# Substitutions in a nanobody designed against 5-formyltetrahydrofolate cyclo-ligase

The target is a bacterial 5-formyltetrahydrofolate cyclo-ligase.

Target sequence: MRYGRLVAFEEMQPIDLVVVGCVAVSRDGGRTGKGAGFADLELGMLRQFGLVQADTPVVTTVHPVQIVADRQLPMLAHDWSLTWIVTPDEALTTQCDRMQPVGIEWNHIRPEQWRAIPALRALRPEC

Starting nanobody, numbered sequentially along the chain: QVQLQESGGGLEQPGGSLRLSCATSGVISSIAFTGWYRQAPGKQRELVATFFRNGGTEYADFVEGRFTISRDNAKNTVYLQMNGLRPEDTAVYYCHALRYDRPRGDLYQYWGQGTQVTVSS

Computed backbone of the complex, before any changes:
Amino acid sequence: MRYGRLVAFEEMQPIDLVVVGCVAVSRDGGRTGKGAGFADLELGMLRQFGLVQADTPVVTTVHPVQIVADRQLPMLAHDWSLTWIVTPDEALTTQCDRMQPVGIEWNHIRPEQWRAIPALRALRPEC
Amino acid sequence: QVQLQESGGGLEQPGGSLRLSCATSGVISSIAFTGWYRQAPGKQRELVATFFRNGGTEYADFVEGRFTISRDNAKNTVYLQMNGLRPEDTAVYYCHALRYDRPRGDLYQYWGQGTQVTVSS
């Protein structure tokens, strides 16, 4: 298998629904998690390949105690907002006014992310 | 009609193991397994383990490394390997899935009927 992850993305079908993990969530679409931004980076990569779109549902499964007040969770430009919050009893739409990222945010990729995902260099414009 | 069917539950001794399976029956389009929940008598349903898009998994704190979630995409089946079972793991275990209806903009939840796990005290 040549070029590993890059070949896998090129062979993928569009994704209808994305489930992400969150430590805390808010009804305005905010989220924070344990994953050091890798979920947001993967979503940016999927967006770059057209495998997800701005309107692709981004869903988390949490308990109600993980839902915090609006605007308490900081969101950076490359962070993907939740569109649905799922608890054991219900599924809630969020009221998010942010646009989802349009692709990879190259200026915010950390050194550990570069090391963990070597295929990122092949995706960089002007390589 | 989409239905989820859990299997693999039963009676086990403390420290024992069980492997739960969840498969779909019927016509399936755009369904995404999210993971496993459990509900003990008199308690609320709680998350046990979940899948994420990137192949990552997360477990509730009470799992303490004893359970492993996995899937076989060729068989359209998800599994929960349960090791080191304790009496407090006694519950009905449910698999959970989501389907997004893009024309209507609605998210549908699917639950199986559950499989009983009983760990003797």
């Amino acid at each position: 298998m040549r070029y590993g992850r890059l070949v896998a993305f090129e062979e993928m079908q569009p994704i209808d629904l994305v489930v992400v993990g969150c430590v805390a969530v808010s009804r305005d679409g905010g989220r924070t998690g344990k994953g050091a931004g890798f979920a947001d980076l993967e979503l940016g990569m999927l967006r770059q390949f057209g495998l997800v779109q701005a309107d692709t549902p981004v869903v988390t499964t949490v308990h109600p105690v993980q839902i915090v007040a609006d605007r308490q969770l900081p969101m950076l430009a490359h962070d993907w907002s939740l569109t649905w919050i799922v608890t054991p009893d219900e599924a809630l739409t969020t009221q998010c006014d942010r646009m989802q990222p349009v692709g990879i945010e190259w200026n915010h990729i950390r050194p550990e992310q570069w090391r963990a995902i070597p295929a990122l260099r092949a995706l960089r414009p002007e390589c | 009609q989409v239905q989820l069917q859990e299997s693999g539950g039963g009676l086990e001794q403390p420290g024992g193991s069980l492997r739960l399976s969840c498969a779909t029956s019927g016509v399936i389009s755009s369904i995404a397994f999210t993971g496993w929940y459990r509900q003990a008598p008199g308690k609320q349903r709680e998350l046990v383990a979940t899948f994420f898009r990137n192949g990552g998994t997360e477990y509730a704190d009470f799992v303490e490394g004893r359970f492993t979630i996995s899937r076989d995409n060729a068989k359209n089946t998800v599994y929960l390997q349960m090791n080191g079972l304790r009496p407090e793991d006694t519950a009905v275990y449910y698999c959970h899935a989501l389907r997004y209806d893009r024309p209507r903009g609605d998210l549908y939840q699917y639950w199986g009927q559950g499989t009983q796990v009983t760990v003797s005290s």

All structures and binding outcomes here are computational predictions, and none has been measured.

## Q109I

Binder Q109, in CDR3, only grazes target V86, T87, E90 and A91. Per the model, binding after Q109I moves downward from the starting design, which remains the current lead.

I109 packs against target V86, E90 and A91, but the nanobody shifts. Its F33 gains target V19 and T61, while its F52 leaves V20 and G21. The rearrangement may cost more than the new packing returns.

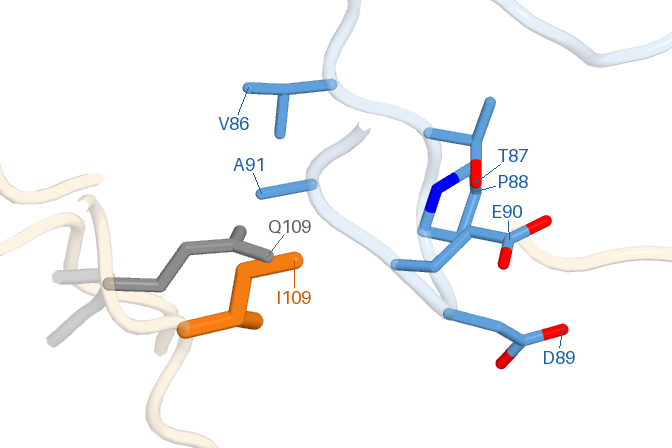
Q109I beside target V86, E90 and A91, with the old side chain gray, the new one orange and target residues blue. Each close-up shows one of several predicted models, with close polar atoms joined by dashes; the discussion ignores those that don't recur across predictions.

## I28T, F52Y and G105D

Binder I28 (CDR1) has no stable target contact, F52 (CDR2) rests on target V19, V20 and G21, and G105 (CDR3) brushes W84. The substitutions leave the nanobody a weaker predicted binder and are dropped.

In a shifted pose, Y52 keeps only target V19, D105 skims P57 and W84, and T28 stays unengaged. The tyrosine hydroxyl may suit this nonpolar strand poorly, although its effect is not isolated.

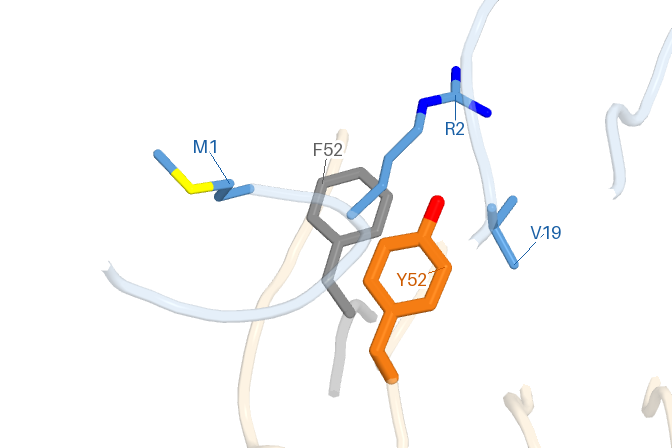
F52Y near target M1, R2 and V19, with the old binder laid onto the new pose.

## R102K

Binder R102, in CDR3, forms a salt bridge with target loop residue D55. R102K is likely a wash for predicted binding, so the current lead stands.

Lysine keeps the positive charge but hardly reaches D55, suggesting that the bridge contributes little.

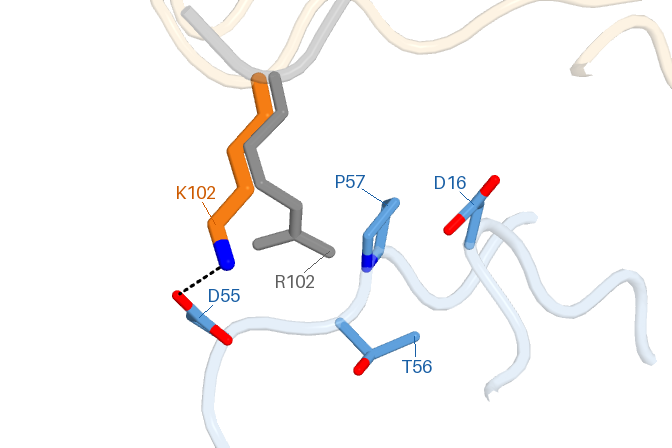
R102K near target D16, D55, T56 and P57.

## T50L and L107F

Binder T50 (CDR2) lightly touches target T61, and L107 (CDR3) packs against the target's strand residues V59 and W84. Modelled binding after T50L and L107F falls far below the current lead, and neither is kept.

The candidate cannot be placed reliably, so its contacts are unknown. Either larger side chain could crowd the interface.

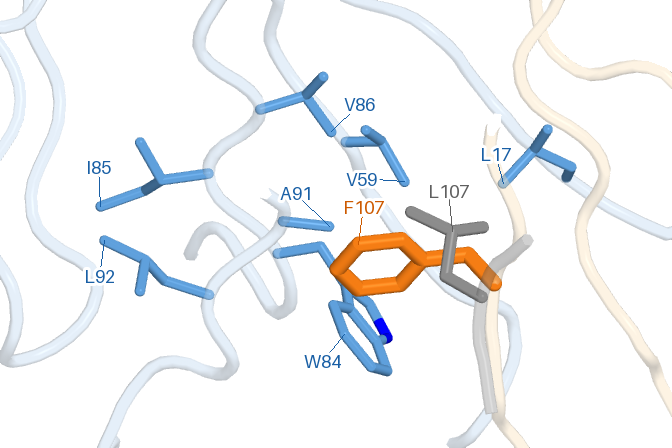
L107F laid onto the earlier pose, near target L17, V59, W84 and V86.

## N54L

Binder N54, in CDR2, makes marginal contact with target helix residue E42. N54L leaves the nanobody a stronger predicted binder, and this candidate becomes the current lead.

L54 packs against target E42 and L46, probably because leucine covers their hydrocarbon portions better than a polar amide does. Elsewhere, binder E58 meets target K34, and binder Q109 engages V86 and the E90 backbone, while binder L47 loses its hydrogen bond to target H63.

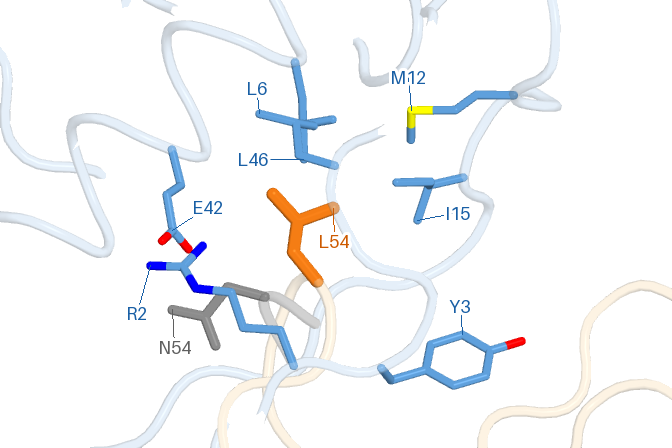
N54L near target M12, I15, E42 and L46.

## R53P and Y100L

Binder R53 (CDR2) shares a backbone hydrogen bond with target V19, packs against A39 and forms a salt bridge with E42. Binder Y100 (CDR3) rests on target P57. The pair is likely a setback for predicted binding and is discarded.

L100 still covers P57. P53 touches target V18 and V20, but the hydrogen bond and salt bridge disappear, and binder F52 leaves target V19–G21. Proline lacks a backbone NH and restricts the loop, which plausibly disrupts pairing with the strand.

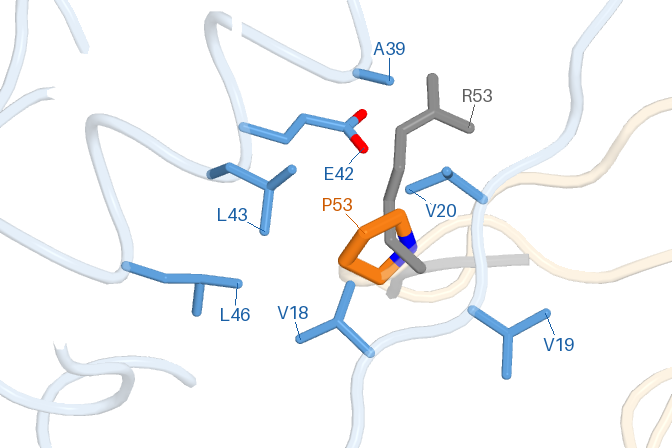
R53P near target V18, V19, V20, A39 and E42.

## G55W

Binder G55, in CDR2, has no lasting contact with the target. Per the model, binding after G55W moves neither up nor down, and the current lead keeps glycine.

W55 lies against target V20, A39 and L43. The contacts do not explain why this added packing brings no benefit.

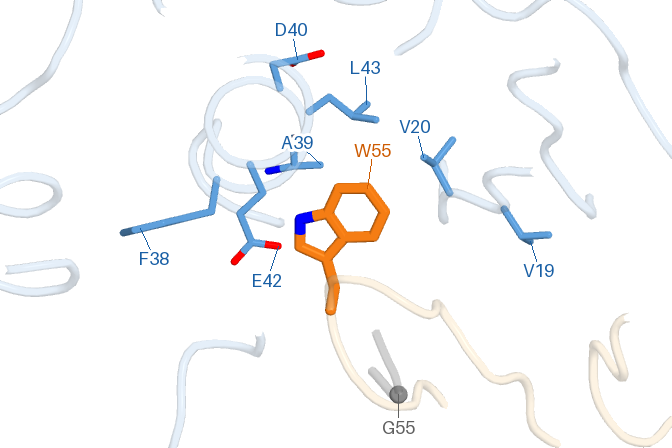
G55W near target V20, A39 and L43, with the old binder laid onto the new pose.

## F52Y and L98Q

Binder F52 covers target V19, V20 and G21, while L98 (CDR3) sits against target L17 and V86. The substitutions leave the nanobody a far weaker predicted binder and are not retained.

No dependable pose emerges. Both add polar groups at nonpolar contacts, where burial without a hydrogen-bond partner is probably costly.

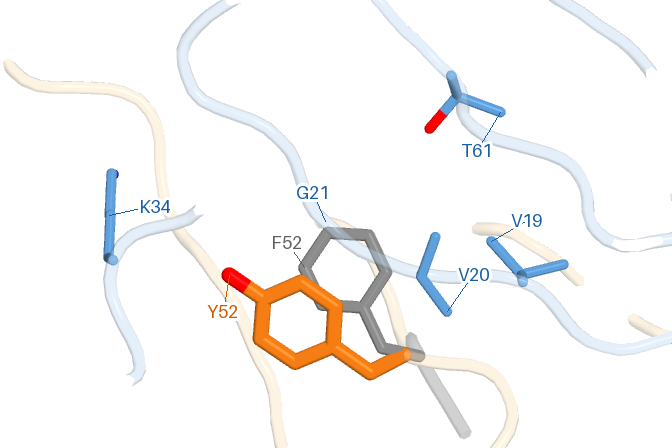
F52Y laid onto the earlier pose, near target V19, V20 and G21.

## F51Y, G55A and L107P

In the binder, F51 (CDR2) grazes target V19, G55 has no steady partner, and L107 contacts target L17, V59 and W84. The combination is likely a large setback for predicted binding, and the current lead is unchanged.

The binding geometry is uncertain. Proline could remove leucine's packing and distort CDR3, but the other substitutions may contribute.

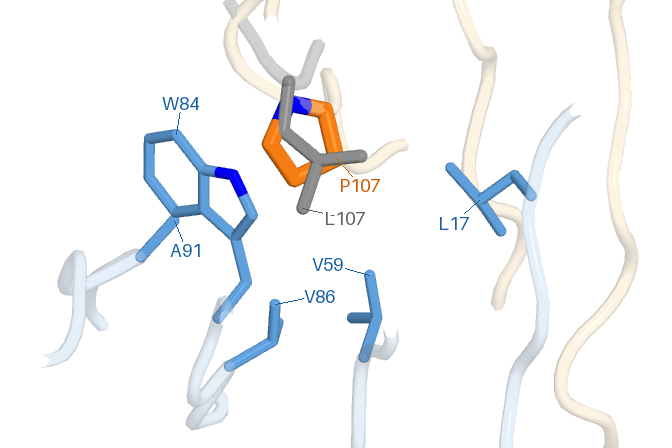
L107P near target L17, V59 and W84.

## R53K, L107V and Q109L

Binder R53 engages target V19, A39 and E42, and binder L107 covers L17, V59 and W84. Binder Q109 packs against target V86 and hydrogen-bonds to the E90 backbone. Computed binding after these substitutions drops steeply from the current lead, so none is carried forward.

The model finds no convincing placement. Valine may be too short for the patch that leucine fills, and L109 cannot make glutamine's side-chain hydrogen bond.

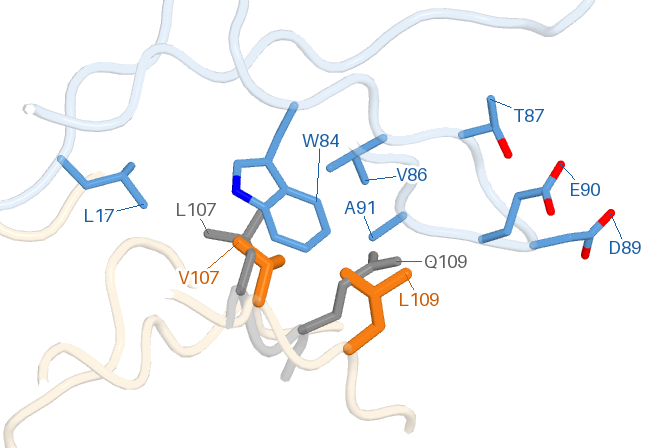
Q109L and L107V near target L17, W84, V86 and E90.

## R53H and Q109I

Binder R53 again starts against target V19, A39 and E42, and binder Q109 against V86 and E90. R53H and Q109I leave the nanobody a stronger predicted binder, and both enter the current lead.

H53 gives up the salt bridge but keeps the backbone pairing with target V19, hydrogen-bonds further to that backbone and packs against V18. I109 covers target V86, E90 and A91. Since Q109I alone is unfavorable in the starting design, its value may depend on H53 or L54 steadying CDR2, or H53 may simply outweigh it.

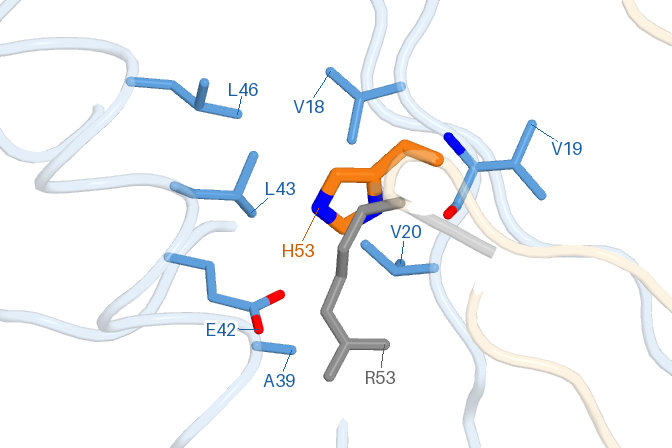
R53H near target V18, V19, A39 and E42.

## F51M

Binder F51 has only glancing contact with target V19. F51M is likely a wash in the model and is not adopted.

M51 is just as peripheral, although binder T34 now packs against V19. This side chain probably contributes little directly.

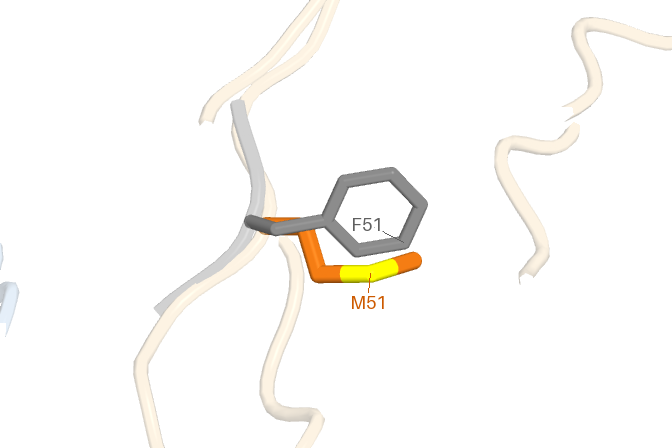
F51M, with no target residue close enough to be drawn.

## G105Y and I109Y

Binder G105 brushes target W84, and binder I109 lies on V86, E90 and A91. Per the model, binding after G105Y and I109Y moves sharply downward, and the current lead stands.

No trustworthy pose is available. A tyrosine ring may be too bulky at either site, or losing glycine may strain CDR3.

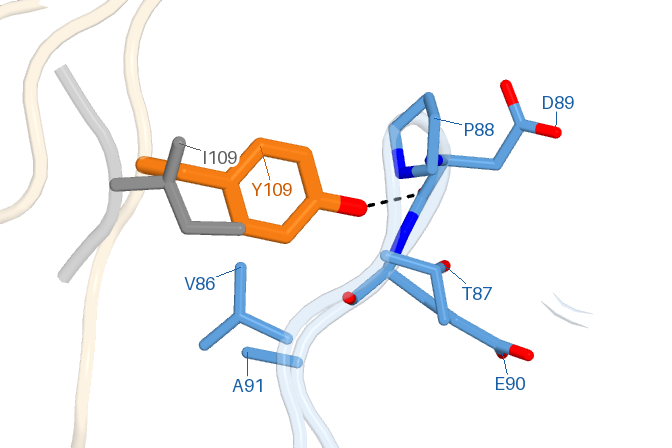
I109Y near target V86, E90 and A91.

## F52V, H53Y and G105S

In the binder, F52 covers target V19–G21, H53 engages target V18 and the V19 backbone, and G105 skims target W84. The substitutions leave the nanobody a stronger predicted binder, and this candidate becomes the current lead.

Y53 preserves the V19 backbone pairing, packs against target V18, V20, A39 and E42, and hydrogen-bonds to R2 and E42. V52 retains target V19 and V20, while S105 remains marginal. Binder E58 loses a salt bridge to target K34, and binder L107 loses L17. Tyrosine's reach from strand to helix may explain the gain, perhaps helped by a smaller neighbor, but no candidate separates these effects.

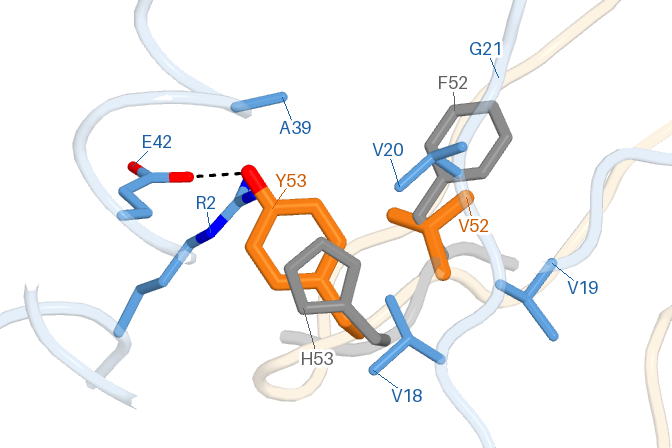
H53Y and F52V near target R2, V18, V19, V20, A39 and E42.

## Y100Q and L107Y

Binder Y100 rests on target P57, and binder L107 on V59 and W84. The pair is likely a major setback for predicted binding and is dropped.

The complex is too uncertain to assign contacts. Glutamine may cover proline poorly, and tyrosine may overfill the leucine site.

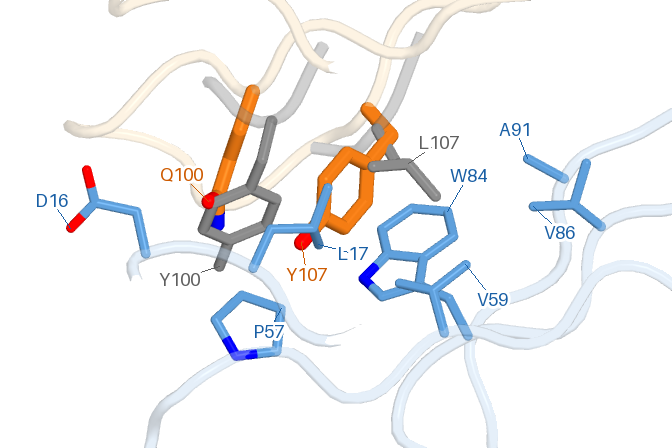
L107Y and Y100Q near target P57, V59 and W84.

## F51I, V52L and R102Y

In the binder, F51 grazes target V19, V52 packs against V19 and V20, and R102 pairs with target D55. Modelled binding after these substitutions moves neither up nor down, so the current lead is retained.

I51 and L52 keep their predecessors' contacts. Y102 trades the salt bridge for packing on target D16 and P57 and a hydrogen bond to the D16 backbone. Binder Y53 exchanges packing on target A39 and E42 for V19, L43 and L46, and binder W111 loses its hydrogen bond to target P88. Gains and losses may cancel.

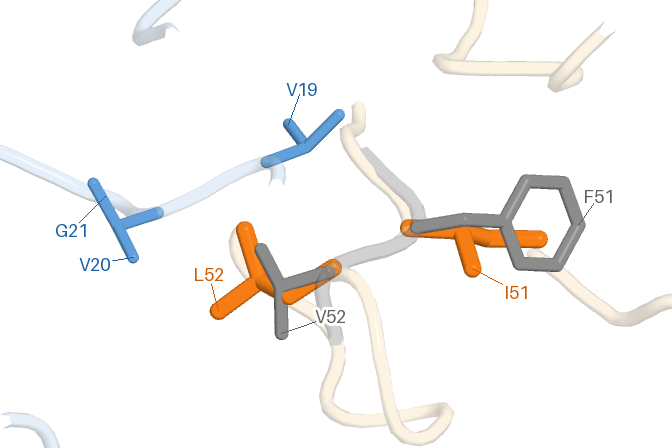
V52L and F51I near target V19, V20 and G21.

## The design carrying F52V, R53Y, N54L, G105S and Q109I

The best design overall comes from adding F52V, H53Y and G105S to the retained N54L and Q109I. It is predicted to bind far better than the start, with a confidently modelled interface.

Final sequence: QVQLQESGGGLEQPGGSLRLSCATSGVISSIAFTGWYRQAPGKQRELVATFVYLGGTEYADFVEGRFTISRDNAKNTVYLQMNGLRPEDTAVYYCHALRYDRPRSDLYIYWGQGTQVTVSS

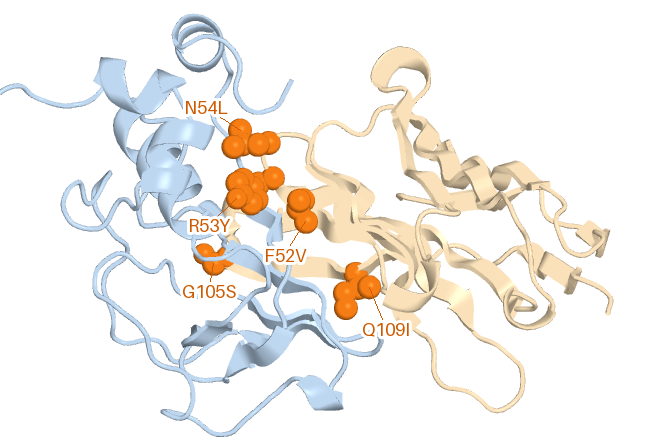
The final complex, with the target pale blue, the binder pale orange and side chains that differ from the start as orange spheres.

## What this target wants from a binder

In CDR2, the predictions favor backbone pairing between position 53 and target V19, best seen with a tyrosine that also reaches target R2 and E42. They favor nonpolar neighbors: valine or a similar residue at 52 against target V19 and V20, and leucine at 54 against target M12 and L46.

In CDR3, they favor medium-sized aliphatic side chains, with L98 on target L17 and V86, L107 on V59 and W84, and, alongside the revised CDR2, I109 on V86, E90 and A91. Binder Y100 covers target P57, while framework Q44 and W111 engage target H63 and P88, respectively.

Binder positions 51, 55 and 102 tolerate some changes without predicted gain. The predictions disfavor proline at 53, added polarity at 52 or 98, tyrosines at 105 and 109, and replacing L107, although each of these warnings rests on candidates with several substitutions.